The target is the co-chaperonin GroES from Erysipelotrichaceae.

Target sequence: MIKPLYDRVLLEKVEVKAQTESGILLPESSKEQPNLAKVIAVGEGKRTKDGTLIPMGVKVNDTVIYKQFAASDVKYEQKDYLIVEMKDILAVVEEDV

Starting nanobody: QLQLQESGPGLVKPSETLSLTCTVSGGSSKRRIEFYGWIRQPPGKGLEWIGDIISGNITDYNPSLENRVTISVDTSKNQFSLKLSSVTAADTAVYYCARRTISIRLLTLKIVRGQGTLVTVSS

Nothing here is measured; every structure and every effect on binding is a prediction.

Q: With the starting nanobody as the template, what happens on changing Leu107 to Trp, Leu109 to Tyr and Lys110 to Gln, all in CDR3?

A: Predicted binding hardly changes, so the template stays. Positions 107 and 109 keep their backbone hydrogen bonds to the target strand carrying Lys17 and Gln19. Trp107 reaches target Val14, Tyr109 spreads onto target Ala18 and Pro34, and Gln110 bonds to target Ser22, but binder Ile104 leaves target Leu36.

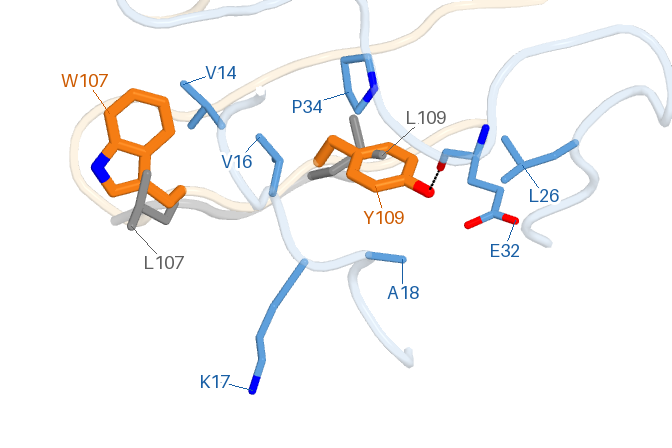
Leu109 to Tyr and Leu107 to Trp, old side chains gray and new orange, with target Val14, Val16 and Pro34 in blue. These views use one predicted model apiece and draw its polar contacts as dashes; a bond that most other predictions lack is treated as absent in the text.

Q: What about Thr59 to Leu in CDR2, with Thr108 to Arg and Lys110 to Gln?

A: This mutant is predicted to bind about as well, and is set aside. Either residue at 59 only grazes target Leu90. Arg108 loosens threonine's packing against target Gln19, which Gln110 scarcely reaches.

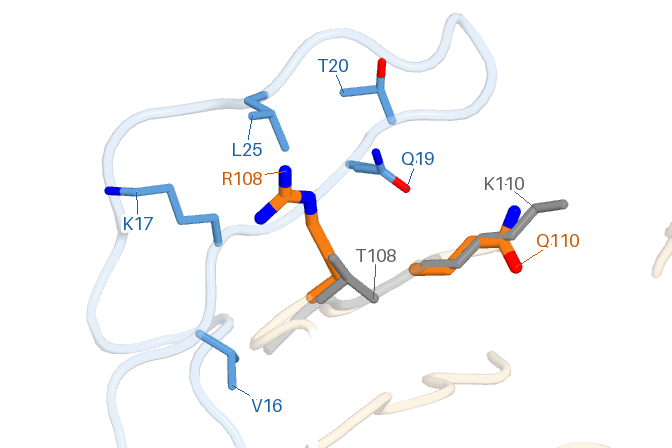
Thr108 to Arg and Lys110 to Gln, beside target Lys17 and Gln19.

Q: Suppose we change Leu109 to Val and Lys110 to Thr?

A: The pair is predicted to boost binding, and this mutant becomes the template. Val109 keeps leucine's backbone bonds and contact with target Val16, adding target Ala18 and Pro34. Where lysine has no lasting partner, Thr110 hydrogen-bonds to target Gln19 and rests against target Glu21, as binder Leu2 now does. Both new residues are beta-branched, which may favor pairing with the target strand.

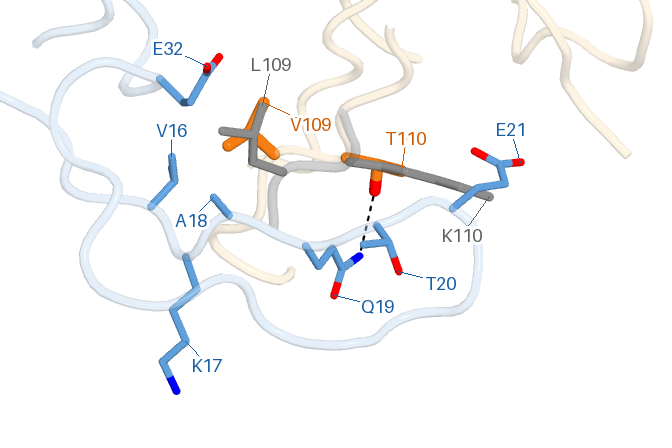
Leu109 to Val and Lys110 to Thr, along target Val16 through Glu21.

Q: How do Ile102 to Val and Ser103 to Asn fare in CDR3?

A: They leave predicted binding much the same, and neither is kept. Val102 adds target Leu36 to its contact with Pro34, while binder Phe35 loses target Ile65. Position 103 goes from brushing target Asp96 to having no regular partner.

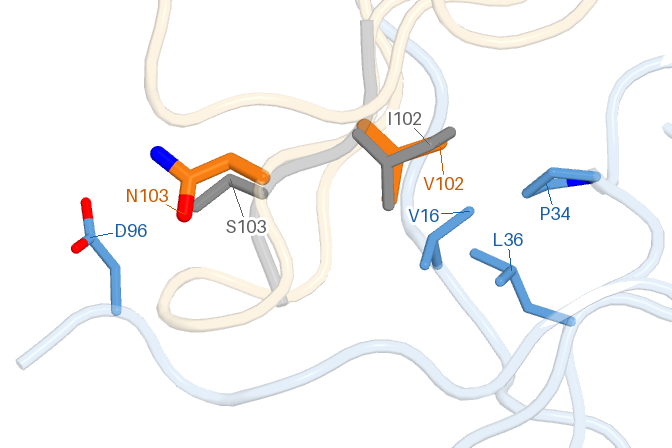
Ile102 to Val and Ser103 to Asn, with target Pro34, Leu36 and Asp96.

Q: What follows from Phe35 to Met in CDR1, Ser103 to Asn and Thr108 to Asp?

A: The mutant is predicted to bind worse. The template's Phe35 ring lies against target Pro34 and Ile65, whereas methionine only skims the proline. That lost packing may outweigh the new hydrogen bond from Asp108 to target Gln19.

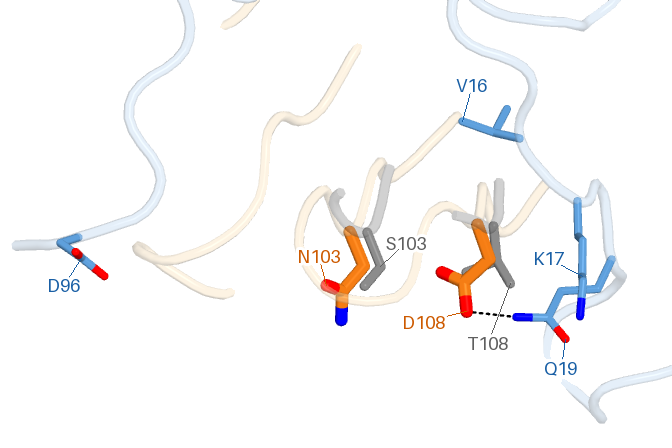
Thr108 to Asp and Ser103 to Asn, with target Lys17, Gln19 and Asp96.

Q: And Phe35 to Leu, with Ile104 to Val and Ile111 to Phe in CDR3?

A: Together they are predicted to diminish binding. Leu35 retains only a faint touch on target Ile65. Val104 keeps target Val93 but trades Leu36 for Thr63 and Glu95, while Phe111 preserves isoleucine's contacts. The missing ring at 35 is a plausible cause, though it is not tested alone.

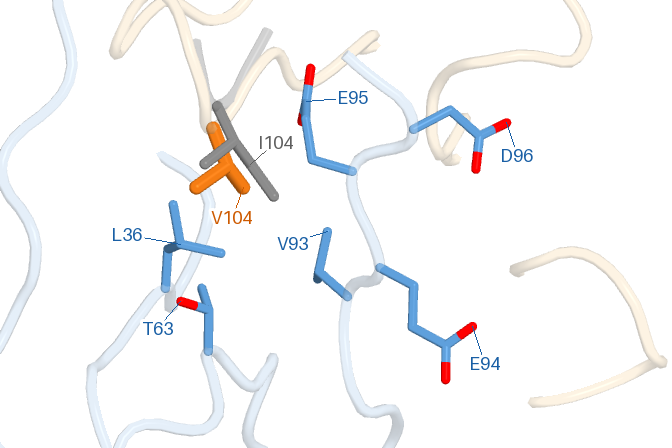
Ile104 to Val, among target Leu36, Thr63, Val93 and Glu95.

Q: What if Ile111 to Phe comes with Ile54 to Val in CDR2?

A: This mutant is predicted to bind worse than the template. The shorter Val54 hardly reaches target Ile65, and Phe111 keeps its backbone bond to target Gln19 but loses packing against target Glu32. Either loss could matter.

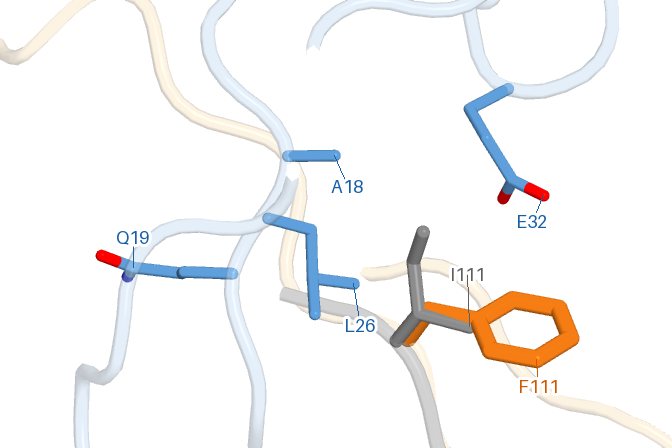
Ile111 to Phe, near target Gln19 and Glu32.

Q: Within CDR2, what do Ile54 to Thr and Ile58 to Leu do?

A: They are predicted to diminish binding. Leu58 still meets target Leu90, but the smaller, polar Thr54 lets go of target Ile65. As with valine, position 54 seems to miss isoleucine's hydrophobic reach.

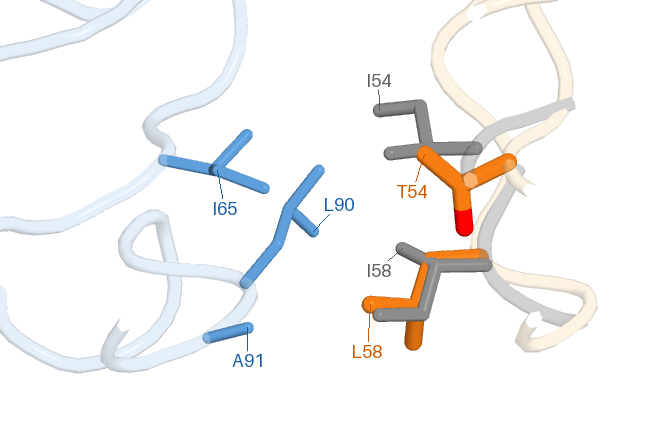
Ile58 to Leu and Ile54 to Thr, with target Ile65 and Leu90.

Q: What comes of Ile102 to Trp, Thr108 to Trp and Val109 to Tyr?

A: The mutant is predicted to bind far worse. Trp102 adds target Val16 and Leu36, and Tyr109 extends to target Glu32 and Gln33. Yet binder Thr110 loses its bond to target Gln19, and binder Ile111 comes off target Glu32. The combined bulk may displace these neighbors.

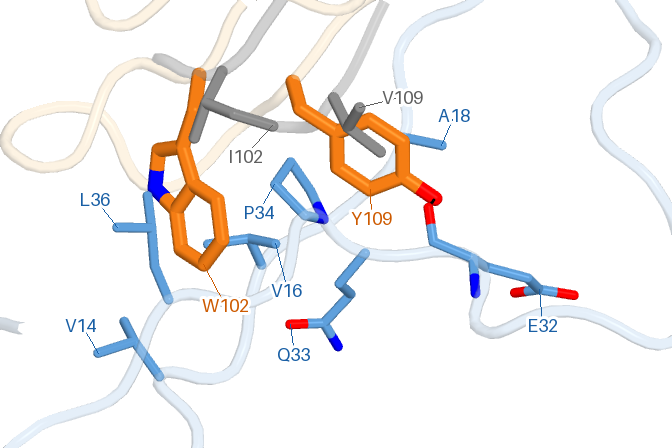
Val109 to Tyr and Ile102 to Trp, with target Val16, Glu32, Pro34 and Leu36.

Q: How about Phe35 to Ile with Val109 to Ile?

A: These substitutions are predicted to diminish binding, despite a new salt bridge from binder Arg113 to target Glu32. Ile109 reproduces valine's contacts, while Ile35 loses target Ile65 and nearly loses Pro34, so suspicion falls on position 35.

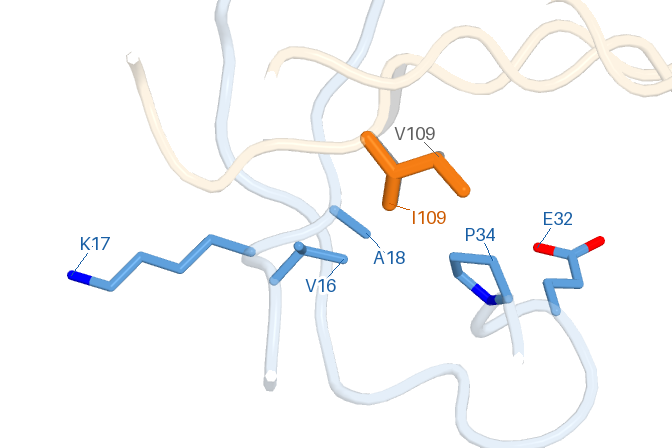
Val109 to Ile, beside target Val16, Ala18 and Pro34.

Q: What should we expect from Asp60 to Tyr in CDR2 and Ile111 to Thr?

A: The pair is predicted to diminish binding sharply. Tyr60 adds packing against target Gln68 and Phe69, but the binder's framework residues Trp49 and Asn62 lose those respective partners, suggesting competition for space. Thr111 hydrogen-bonds to target Glu32 but gives up the backbone pairing with target Gln19.

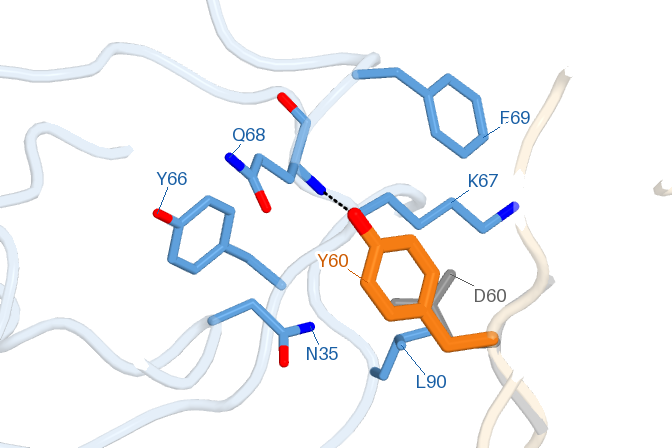
Asp60 to Tyr, with target Lys67, Gln68, Phe69 and Leu90.

Q: In CDR1, what is the effect of Arg31 to Trp and Ile33 to Leu?

A: Binding is predicted to stay about level, and the template stands. Leu33 adds target Leu36 alongside Val93. Arg31 only brushes the target's C-terminus, and tryptophan finds no stable contact.

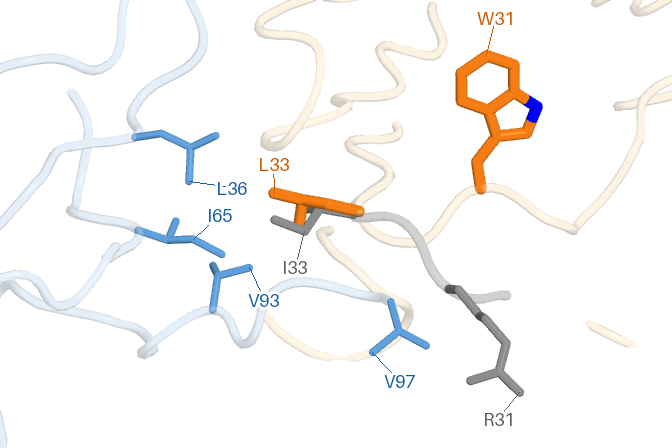
Ile33 to Leu and Arg31 to Trp, with target Leu36, Val93 and Val97.

Q: Suppose Ile33 to Leu is joined by Ile102 to Val and Thr108 to Ile?

A: This mutant is predicted to bind better and becomes the template. Leu33 moves from target Val93 to Leu36 and Ile65, although binder Phe35 loses the latter. Val102 also gains target Leu36, and Ile108 keeps threonine's packing against target Gln19. A better hydrophobic fit is plausible, but no substitution earns sole credit: Leu33 and Val102 each appear in an earlier neutral mutant, and Ile108 is not tested alone.

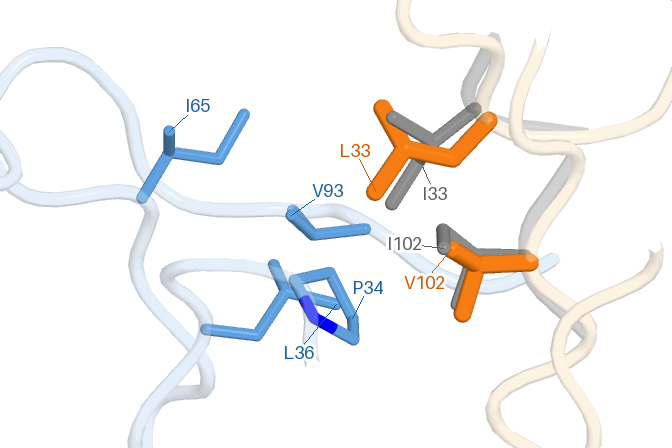
Ile33 to Leu and Ile102 to Val, with target Pro34, Leu36 and Ile65.

Q: Where do Phe35 to Val, Asp60 to Asn and Val109 to Ile lead?

A: They are predicted to diminish binding greatly. Val35 loses target Pro34, and Asn60 loses aspartate's contacts with target Asn35 and Lys67, while Ile109 retains valine's partners. Removing both a ring and a negative charge near lysine may explain the drop.

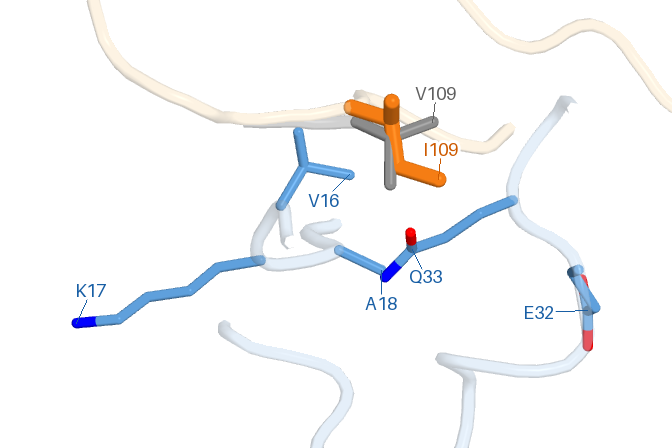
Val109 to Ile, with target Val16, Ala18 and Gln33.

Q: What about Arg100 to Ser and Ile111 to His in CDR3?

A: The mutant is predicted to bind much worse. In the template, Arg100 bonds to the backbone of target Gln33, and Ile111 engages target Gln19 and Glu32. The mutant cannot be placed reliably on the target, so its contacts offer no explanation.

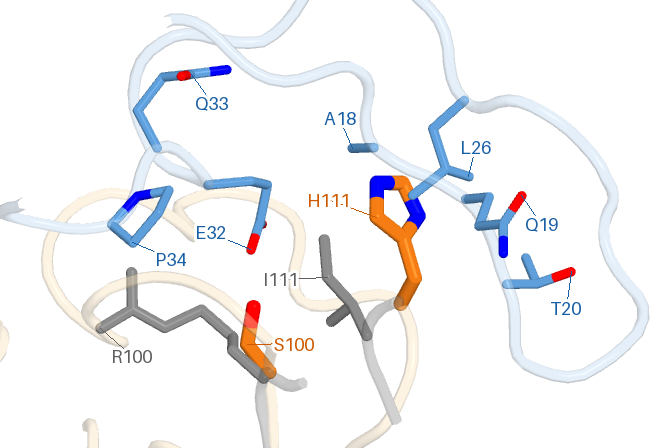
Ile111 to His and Arg100 to Ser, overlaid on the template's pose near target Gln19, Glu32 and Gln33.

Q: And if we change Val102 to Trp, Ile104 to Val and Val109 to Asn?

A: The combination is predicted to diminish binding steeply. Polar Asn109 keeps the backbone bonds but no longer packs against target Val16 and Ala18, while Val104 still holds target Val93. Trp102 reaches target Val16, but binder Phe35 loses target Pro34 and binder Arg100 loses target Gln33, perhaps through crowding.

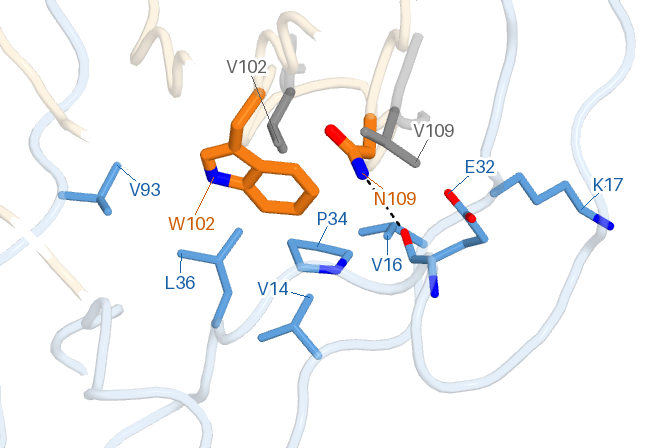
Val109 to Asn and Val102 to Trp, with target Val16, Glu32, Pro34 and Leu36.

The best design carries Ile33 to Leu, Ile102 to Val, Thr108 to Ile, Leu109 to Val and Lys110 to Thr. It is predicted to bind far better than the start, with moderate confidence in the modelled interface.

Final sequence: QLQLQESGPGLVKPSETLSLTCTVSGGSSKRRLEFYGWIRQPPGKGLEWIGDIISGNITDYNPSLENRVTISVDTSKNQFSLKLSSVTAADTAVYYCARRTVSIRLLIVTIVRGQGTLVTVSS

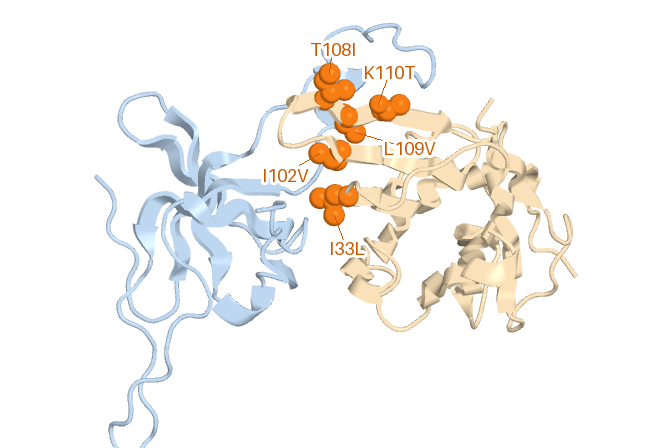
The final complex, target pale blue and binder pale orange, with side chains that differ from the start as orange spheres.

The predictions favor a CDR3 whose backbone at 107, 109 and 111 pairs with target Lys17 and Gln19. Compact, nonpolar Val109 and hydrogen-bonding Thr110 suit this stretch, flanked by isoleucines at 108 and 111. The target's hydrophobic surface of Pro34, Leu36, Ile65 and Val93 is best served by an aromatic ring at binder position 35 and aliphatic side chains at 33, 54, 102 and 104. The predictions also favor keeping binder Asp60 and Arg100 for their hydrogen bonds, and leaving the framework room against target Gln68 and Phe69.

They disfavor mutants that remove the Phe35 ring, shorten Ile54, put tryptophan at 102 or asparagine at 109, or replace Asp60, Arg100 or Ile111, although each warning rests on combined substitutions. A larger side chain that touches more of the target is no assurance of better predicted binding, especially when its neighbors lose their contacts.